# An antibody against a DUF4142 helical face

A leucine, set among lysines and histidines on a helical surface, marks this site on a DUF4142 domain-containing protein from Burkholderiaceae. In the starting antibody Fv, two heavy-chain loops meet over it. Every structure and outcome here is computed, and none has been confirmed by experiment.

Target: MKRVTAIAAMCCGLAAIPHIAGAQTEAASTTTANPLPQADKDFVQAASMSSSTEIDAAKLATKNSSDKDVKSFAHHMMLDHTKLTMQLKMAAPHGVAVPKDNSDTTVLDSLKGLHGKAFDQAYIQKVGVKGHEDALSAFKKEISDGQNADLKKAAQKALPTIEEHYKMAQDLAAKKVTQ

Starting design: VH: QVQLPESGPRLVKPSETLSLTCSVSGESVTSDKSIWTWIRQHPGKGLEWIGNIYLGEPIGYSPSLKTRLTISIDTSKNQFYLRLNSATAADTAVYYCARIRVVEAGKYPKPGGMDVWGQGTTVTVSS VL: DIVMTQSPLSLPVTPGEPASISCRSSQSQYDDDGDLDVDWYLQKPGQSPQLLIYLNSYRASGVPDRFSGSGSGTYFTLKISRVEAEDVGVYYCMQNDLINSTFGQGTKVEIK

In silico complex, binder last:
């Protein structure tokens, strides 16, 4: 099951409204003064989904690929995206939850029934190349449009790793994807 | 130099939880160069892989144990743990912790072998 | 699960002579090329296992060069060019995929 959660537990709404009487529009304090701006929320969601998908797809690759280079790449993605998730959690403001188990299940489902060369080609293209292309876009957007300093710094720090992963994926595609 | 002594109860009653600790010295349990692993060996038998954990995240669990198994870390104590619920006599074994080192081999960093092992601790599950 | 099958299971040796142990993997029900990363371990009597070879052919630090590993696909070999008395013990291969790693059943090496 995929979850899309990018925000502190107390949401919104509020406006929602429980409300009472004034004194308890504490809202003031509970409207979660200082929720993340939308660009930063979008980044946390996109970054979490990217790394969760890479980790889970890499686990599929250890079972469904029979190509040593693809398995080596998958092990590398599993380890690096575990690290990137930890770094995202460390950069997120206090009280902001980084989603767990946040994979793109459409991508994972498209891979589960594939094996051997068919798995390798789909994994490389969808997760290796396209997945990192999307991640680059999301990290660059946080760097340009984000408002939370710690998340922007984390995105800046991670960007070279994402660029390297993208290049590795493109190189792997050139070798393993014939059409 | 990395050392990995195991500890925990030597006797566990059936249906109780088997709980073991691996105390890591010489390296942080959160090192990105190391994957922490549990292995067991039944009396008179060979080695059986149990599972591992990297940066606080379990990476793999043996399918035969998965529904009963939890591996976790405690960074403040620099330890990692094995919990195996609903113990039976079939869980009687010597238990080892081990480190897989991430190595530079070829184009990518890769998991190497288990290059550091604990001394092992015997756990008996018996009424 | 990938089953790793070692041969022989018992190997009497004479010091100074070569020795060889093989390890063969089963094939996955989903794919059949079996291109694995294999480690070799030695468990000397009364001791914890120790790593000899990783990633099929890389020798672990401190392991004498008389030990070598080779193989690809579904068939892997550990060779000892000249057996020494301290080489006795049980040798294990293991396929190491991090998700569901599996050991062979072991080969007991002992002096004739």
């Amino acid at each position: 099951m995929k979850r899309v959660t990018a925000i502190a537990a107390m949401c919104c709404g509020l406006a929602a409204i429980p409300h009472i009487a004034g004194a308890q529009t504490e809202a003031a304090s509970t409207t979660t003064a200082n929720p993340l701006p939308q660009a930063d929320k979008d980044f946390v969601q996109a970054a979490s989904m990217s790394s969760s998908t890479e980790i889970d797809a890499a686990k599929l690759a250890t079972k469904n690929s029979s190509d040593k280079d693809v398995k080596s790449f998958a092990h590398h993605m599993m380890l690096d995206h575990t690290k990137l998730t930890m770094q995202l959690k460390m950069a997120a403001p206090h009280g902001v939850a980084v989603p767990k188990d946040n994979s793109d299940t459409t991508v994972l489902d498209s891979l589960k029934g594939l094996h051997g060369k068919a798995f390798d080609q789909a994994y490389i293209q969808k997760v290796g190349v396209k997945g990192h292309e999307d991640a680059l876009s999301a990290f660059k957007k946080e760097i340009s449009d984000g408002q939370n300093a710690d998340l922007k710094k984390a995105a800046q720090k991670a960007l070279p790793t994402i660029e390297e992963h993208y290049k590795m994926a493109q190189d792997l595609a050139a070798k393993k994807v014939t059409q | 130099q990395v050392q990995l002594p195991e500890s925990g109860p030597r006797l566990v009653k059936p249906s109780e939880t088997l709980s073991l600790t691996c105390s890591v010295s010489g390296e942080s349990v959160t090192s990105d160069k190391s994957i922490w692993t549990w292995i067991r060996q039944h009396p008179g038998k060979g080695l059986e892989w149990i599972g591992n954990i990297y940066l606080g995240e379990p990476i793999g669990y043996s399918p035969s144990l998965k529904t009963r198994l939890t591996i976790s870390i405690d960074t403040s104590k620099n330890q990692f743990y094995l919990r195996l619920n609903s113990a039976t006599a079939a869980d009687t074994a010597v238990y080892y912790c081990a480190r897989i080192r991430v190595v530079e081999a070829g184009k990518y960093p890769k998991p190497g072998g288990m290059d550091v092992w604990g001394q092992g601790t015997t756990v008996t599950v018996s009424s | 699960d990938i089953v790793m099958t070692q041969s022989p299971l018992s190997l009497p040796v004479t010091p100074g002579e070569p020795a060889s142990i093989s390890c063969r993997s089963s094939q996955s029900q989903y794919d059949d090329d079996g291109d694995l990363d294999v480690d070799w371990y030695l468990q000397k009597p009364g001791q914890s296992p120790q790593l000899l070879i990783y990633l099929n052919s890389y020798r672990a630090s401190g392991v004498p060069d008389r030990f070598s590993g080779s193989g690809s696909g579904t068939y892997f070999t550990l060779k000892i060019s000249r057996v020494e008395a301290e080489d006795v013990g049980v040798y294990y291969c293991m396929q190491n995929d991090l998700i569901n790693s599996t050991f062979g059943q072991g080969t007991k090496v002992e002096i004739k």

Numbering runs sequentially along each chain. Antibody residues are marked heavy or light, and each design is built on and compared with the best design so far.

## The light-chain edge and the central helix

Q: Light D31S replaces an aspartate resting against target Ser66. Is the design better, worse or tied?

A: Better, as predicted, and it becomes the best design so far. The pose shifts: light Ser31 and Leu36 meet target Lys68, and light Tyr30 leaves target His115 for a backbone hydrogen bond with that lysine. The gain may owe more to the resettled loop than to serine itself.

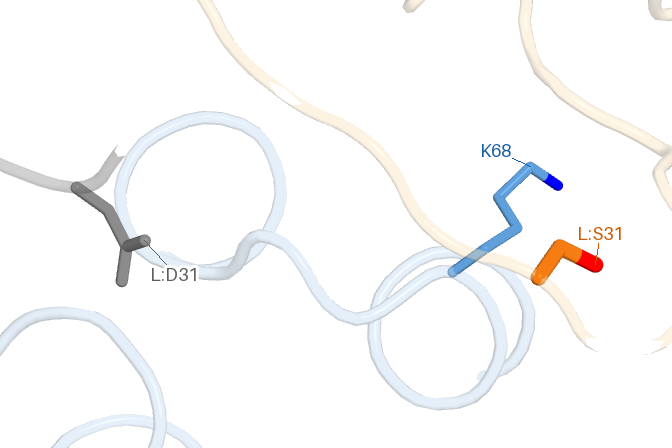
Light D31S near target Lys68, with the old binder overlaid on the new pose; old side chains are gray, new ones orange and target residues blue. Each close-up shows one of several predicted models, with close polar atoms joined by dashes; the text goes by what most predictions agree on, which may be fewer bonds.

Q: Heavy Leu55 touches target Thr82, Lys83 and Met86, heavy Lys110 lies near target Lys68, and light Asp37 forms a salt bridge with that lysine. Do heavy L55Y, heavy K110N and light D37H loosen the hold?

A: Yes, the predicted hold is reduced. In a different pose, heavy Tyr55 has no stable partner, while heavy Asn110 and light His37 hydrogen-bond to target Lys83. These bonds apparently cannot replace the leucine contacts and salt bridge.

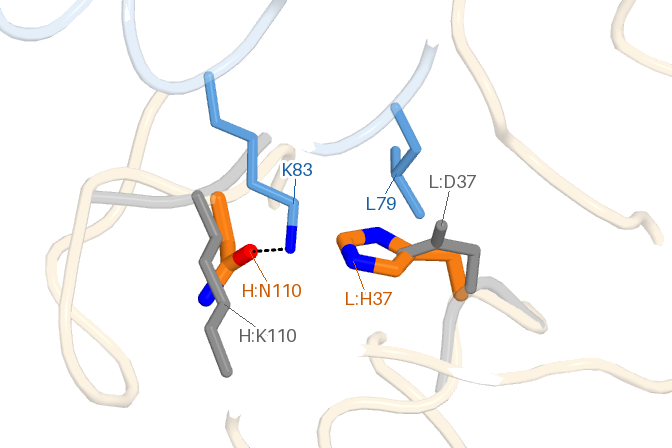
Light D37H and heavy K110N with target Leu79 and Lys83, the old binder overlaid on the new pose.

Q: Heavy Tyr108 lies against target Ser72, Phe73, His76 and Met168. Will Y108F bind worse?

A: No, about equally in the model, so tyrosine stays. Phenylalanine keeps all but the His76 contact, suggesting that the ring matters more than the hydroxyl.

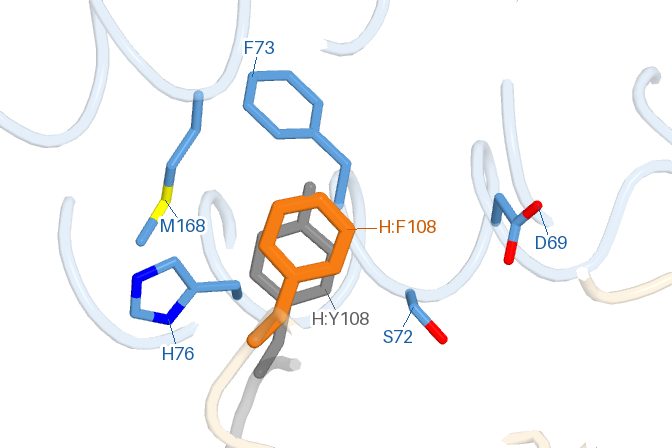
Heavy Y108F among target Ser72, Phe73, His76 and Met168.

Q: Light Gly34 has no stable target contact. Is G34S better, worse or tied?

A: It is predicted to be worse. Serine finds no partner either, but the pose shifts and light Tyr30 and Leu36 lose their links to target Lys68. Glycine may permit a backbone shape that serine disfavors.

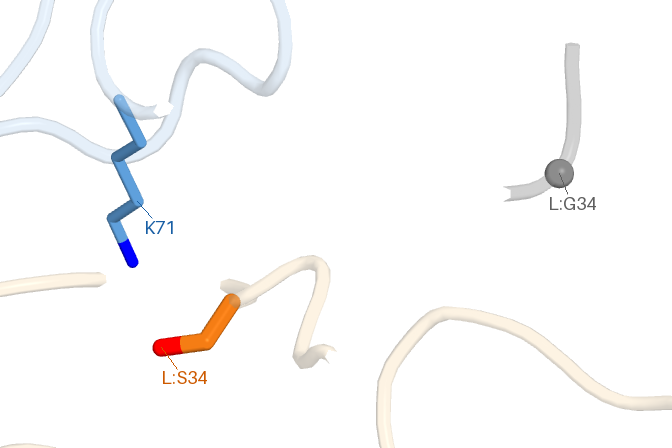
Light G34S near target Lys71, the old binder overlaid on the new pose.

Q: Heavy Pro109 touches target His76, light Gln29 grazes target Ser66, Lys68 and Lys71, and light Ser31 meets target Lys68. Do heavy P109K, light Q29L and light S31D weaken the hold?

A: Yes, the predicted hold is far weaker. The antibody sits differently, with heavy Lys109 paired with target Asp150, light Asp31 brushing target Lys157 and light Leu29 free. No single substitution can be blamed.

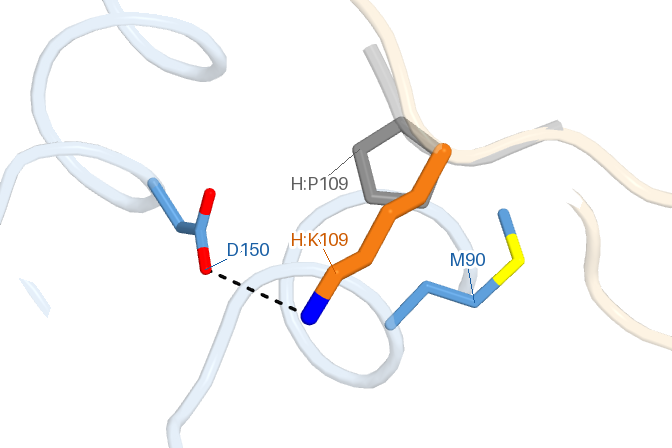
Heavy P109K with target Met90 and Asp150, the old binder overlaid on the new pose.

Q: Heavy L55R replaces the leucine spanning target Thr82, Lys83 and Met86. Will it bind worse?

A: Yes, far worse by prediction. Arginine retains only Lys83, and heavy Tyr108 loses target His76. A positive charge probably suits neither the methionine nor the neighboring lysine.

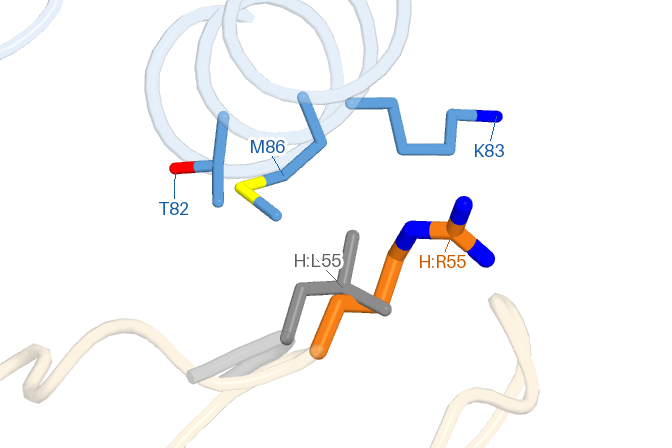
Heavy L55R beside target Thr82, Lys83 and Met86.

Q: Heavy Lys107 has no stable contact, light Gln29 grazes the target, and light Asp35 makes a backbone hydrogen bond to target Lys68. How does a design with heavy K107G, light Q29T and light D35E rate?

A: Far worse, in the model. Light Glu35 touches target Lys68, while the other new residues find no partner. The pose shifts, parting heavy Ile35 from target Leu79 and heavy Tyr108 from target His76, so the cost may be spread across the interface.

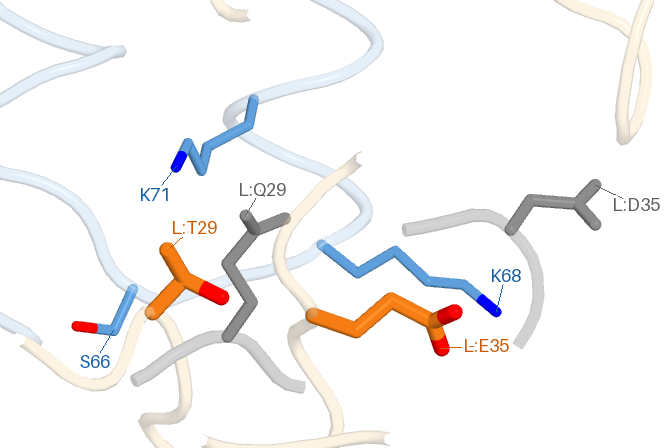
Light D35E and Q29T near target Ser66, Lys68 and Lys71, the old binder overlaid on the new pose.

## Around the target's histidines and Lys83

Q: Heavy Leu55 covers target Thr82, Lys83 and Met86, heavy Pro109 touches target His76, and light Asp97 makes a backbone hydrogen bond to target His75. Do heavy L55G, heavy P109F and light D97N reduce the hold?

A: Yes, the predicted hold drops sharply. No reliable pose emerges, so new contacts cannot be read. Removing the leucine side chain is one plausible cause.

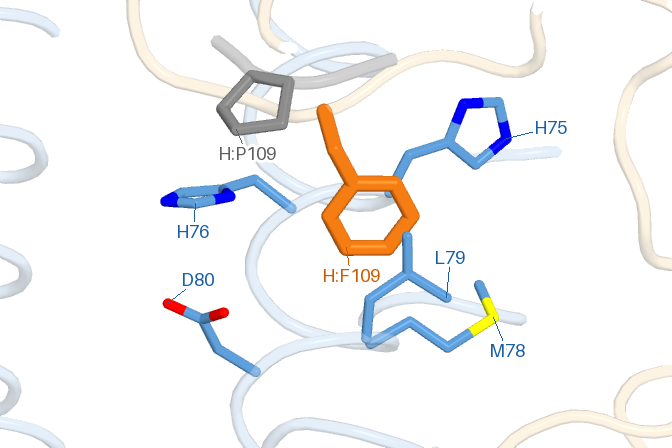
Heavy P109F near target His75, His76 and Asp80, the variant overlaid on the earlier pose.

Q: Heavy Asp32 forms a salt bridge with target Lys83, heavy Lys110 is near target Lys68, and light Asp97 bonds to target His75. Will heavy D32R, heavy K110R and light D97P make binding worse?

A: Yes, far worse is the prediction, again without a trustworthy pose. Arginine could repel target Lys83, and proline restricts the backbone, but these effects are not separated.

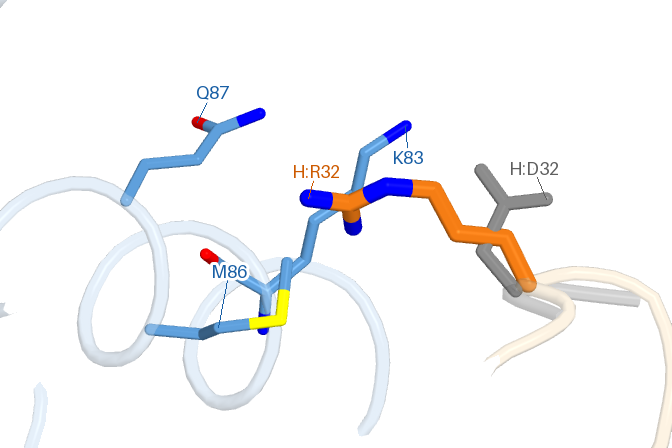
Heavy D32R near target Lys83, Met86 and Gln87, the variant overlaid on the earlier pose.

Q: Heavy Tyr108 lies by target Phe73 and Met168, heavy Pro109 by target His76, and heavy Lys110 by target Lys68. Is a design with heavy Y108F, P109K and K110L better, worse or tied?

A: Better by prediction, and all three carry forward. Heavy Lys109 gains a salt bridge to target Asp80 and a backbone hydrogen bond to target His76. Heavy Leu110 meets target Ser72 and removes a like-charge pairing, while light Tyr30 returns to target His115. Since Y108F alone ties, the other two probably contribute. P109K also appears in a much poorer design, so context seems to matter.

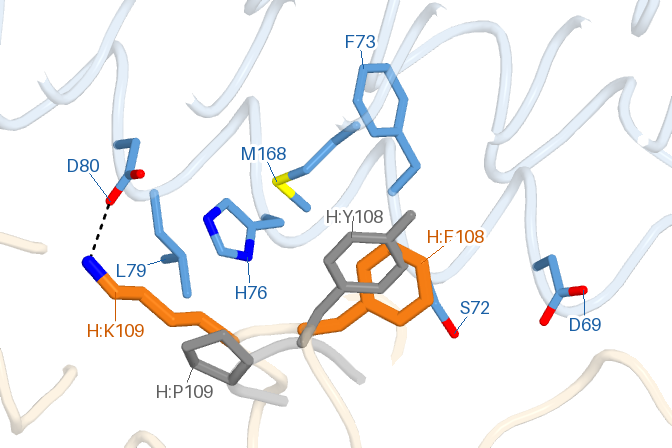
Heavy Y108F and P109K with target Phe73, His76, Asp80 and Met168.

Q: Heavy Phe108 contacts target Ser72, Phe73 and Met168. Does F108R loosen the hold?

A: Yes, the modelled hold is reduced. Arginine loses Phe73, and light Leu98 loses target His75. This largely nonpolar patch seems to prefer an aromatic ring.

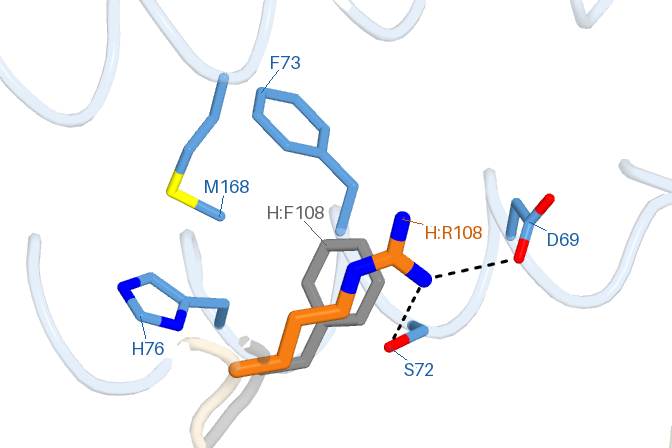
Heavy F108R among target Ser72, Phe73, His76 and Met168.

Q: Light Tyr30 touches target His115. Will Y30M bind worse?

A: No, predicted binding is about equal, and tyrosine stays. Methionine makes no lasting contact, which suggests that the His115 contact adds little.

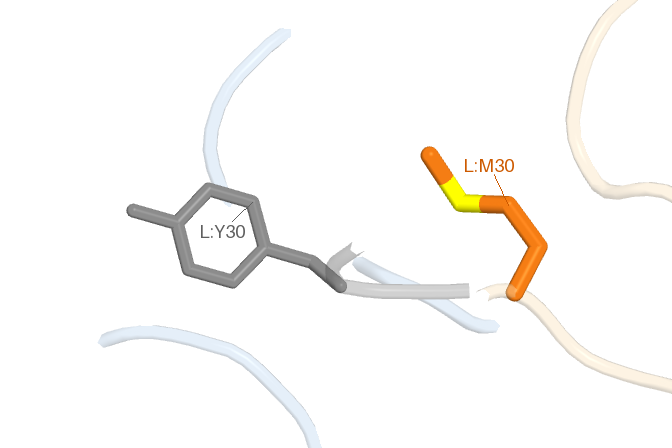
Light Y30M, the old binder overlaid on the new pose, with no target residue close enough to draw.

Q: Heavy Tyr54 touches target Leu79 and Thr82, and heavy Leu55 target Lys83 and Met86. Light Tyr30 meets target His115, and light Leu98 target His75. How does a design with heavy Y54R and L55I plus light Y30L and L98I rate?

A: Far worse, as computed. Yet heavy Arg54 and Ile55 keep their partners, the arginine adds a hydrogen bond to the backbone of target Leu79, and light Ile98 adds target Met78. Only light Leu30 loses its partner, so the contacts do not explain the drop.

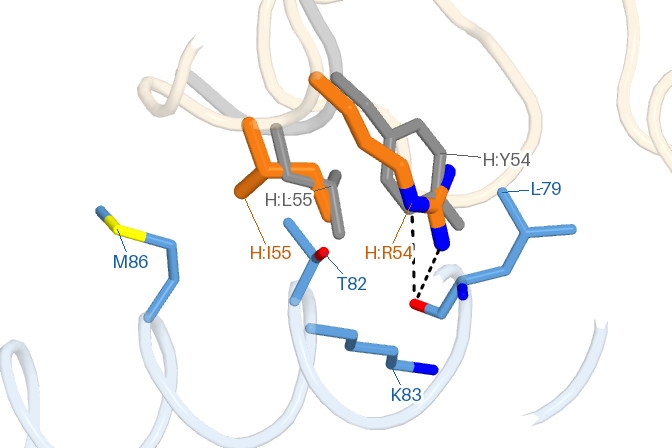
Heavy Y54R and L55I with target Leu79, Thr82, Lys83 and Met86.

Q: Heavy D32E lengthens the acid paired with target Lys83. Does it reduce the hold?

A: No, the predicted hold is about the same, and aspartate stays. Glutamate keeps the salt bridge, so charge probably matters more than length.

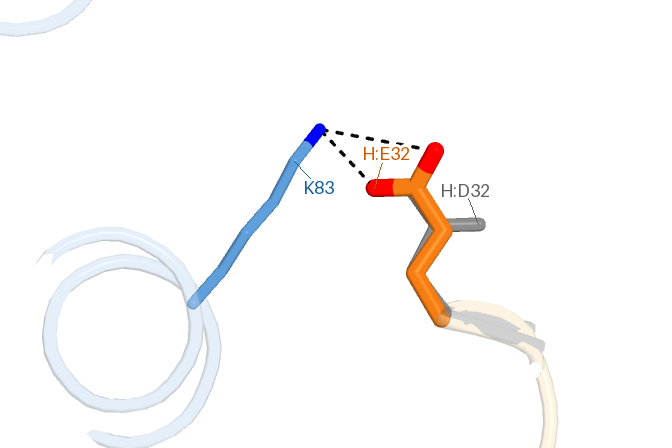
Heavy D32E beside target Lys83.

## Heavy CDR3 and the surface near target Ser72

Q: Heavy Glu104 and Gly106 have no stable contacts, light Ser31 grazes target Ser66, and light Asp35 touches target Lys71. Will heavy E104I and G106R with light S31D and D35Q bind worse?

A: No, the design is predicted to bind better, and all four carry forward. Heavy Arg106 hydrogen-bonds to target Ser72 and lies along target Lys68 despite their like charges. Light Gln35 meets target Ser66 and Lys68, and heavy Phe108 gains target His76. Heavy Ile104 and light Asp31 have no steady partner. The added contacts plausibly help, though no substitution is isolated.

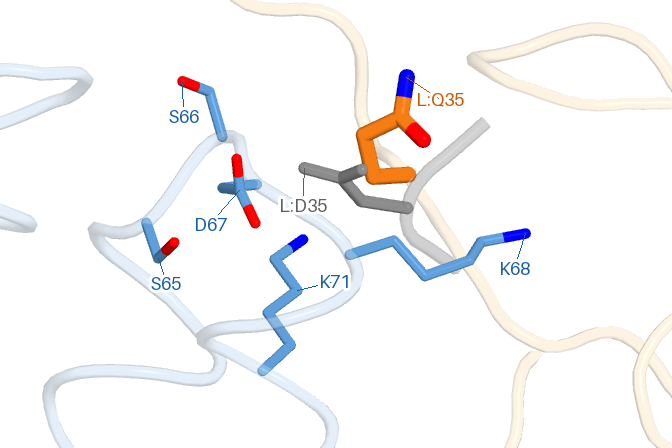
Light D35Q with target Ser66, Lys68 and Lys71.

Q: Heavy Glu57 grazes target Thr82 and Lys89, heavy Val102 touches target Leu79, heavy Leu110 meets target Ser72 and His75, and light Asn56 brushes target Lys68. How does a design with heavy E57H, V102G and L110Y plus light N56Q rate?

A: Far worse, by prediction. Heavy His57 touches target Thr82 and heavy Tyr110 hydrogen-bonds to target Ser72, but heavy Gly102 and light Gln56 have no partner. The pose shifts, and heavy Arg106 and Pro111 lose contacts. Loosened packing around target Leu79 and His75 may be responsible.

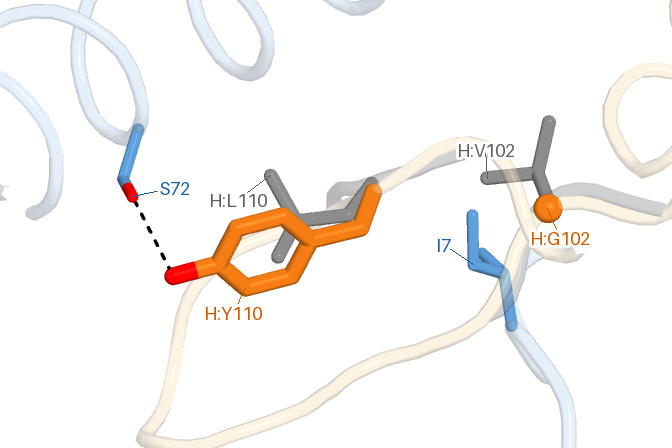
Heavy L110Y and V102G with target Ile7 and Ser72, the old binder overlaid on the new pose.

Q: Heavy Phe108 now touches target Ser72, Phe73, His76 and Met168. Does F108Y weaken the hold?

A: No, the predicted hold is essentially unchanged, and phenylalanine stays. Tyrosine keeps the same partners, and heavy Glu57 gains a salt bridge to target Lys89 without evident benefit. Either ring appears to serve.

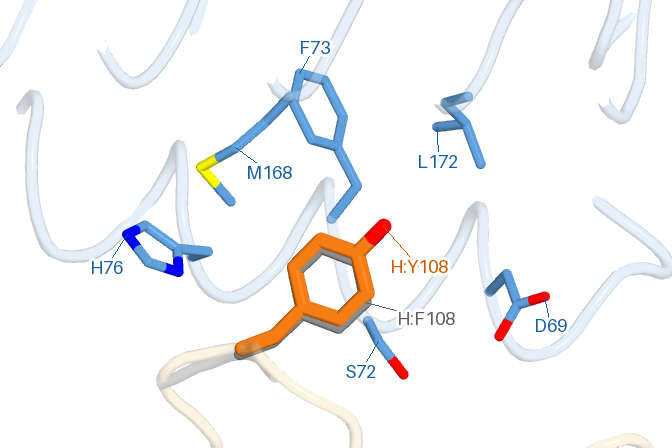
Heavy F108Y among target Ser72, Phe73, His76 and Met168.

## The whole interface

The best design overall carries heavy E104I, G106R, Y108F, P109K and K110L with light D35Q, while light position 31 is back to aspartate. It is predicted to bind far better than the start, with a confidently modelled interface.

Final design: VH: QVQLPESGPRLVKPSETLSLTCSVSGESVTSDKSIWTWIRQHPGKGLEWIGNIYLGEPIGYSPSLKTRLTISIDTSKNQFYLRLNSATAADTAVYYCARIRVVIARKFKLPGGMDVWGQGTTVTVSS VL: DIVMTQSPLSLPVTPGEPASISCRSSQSQYDDDGQLDVDWYLQKPGQSPQLLIYLNSYRASGVPDRFSGSGSGTYFTLKISRVEAEDVGVYYCMQNDLINSTFGQGTKVEIK

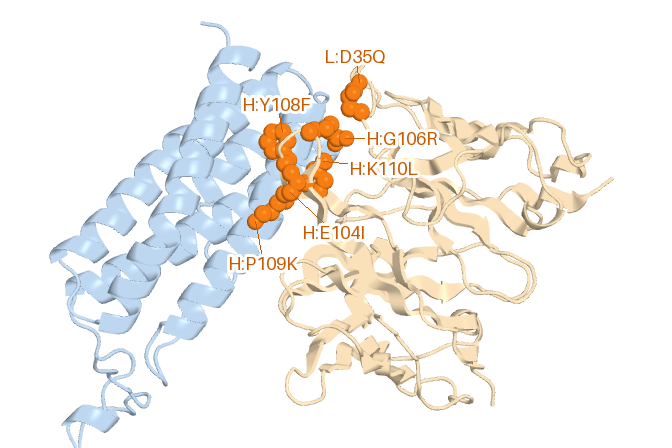
The final complex, target pale blue and binder pale orange, with side chains that differ from the start as orange spheres.

The predictions favor nonpolar cover along the central helix: leucine at heavy 55 against target Thr82, Lys83 and Met86, and phenylalanine or tyrosine at heavy 108 against target Phe73 and Met168. Heavy Ile35, Tyr54 and Val102 surround target Leu79, and light Asp97, Leu98 and Ile99 cover target His75 and Met78, though none is tested alone.

Either acid at heavy 32 suits target Lys83. Heavy Lys109 facing target Asp80, and heavy Arg106 and Leu110 at target Ser72, are favored as parts of combinations, as is light Gln35. Light position 30 is more forgiving, accepting methionine.

The predictions argue against arginine at heavy 55 or 108 and serine in place of light Gly34. Combinations that remove the acid at heavy 32, or the side chain at heavy 55 or 102, also fare poorly.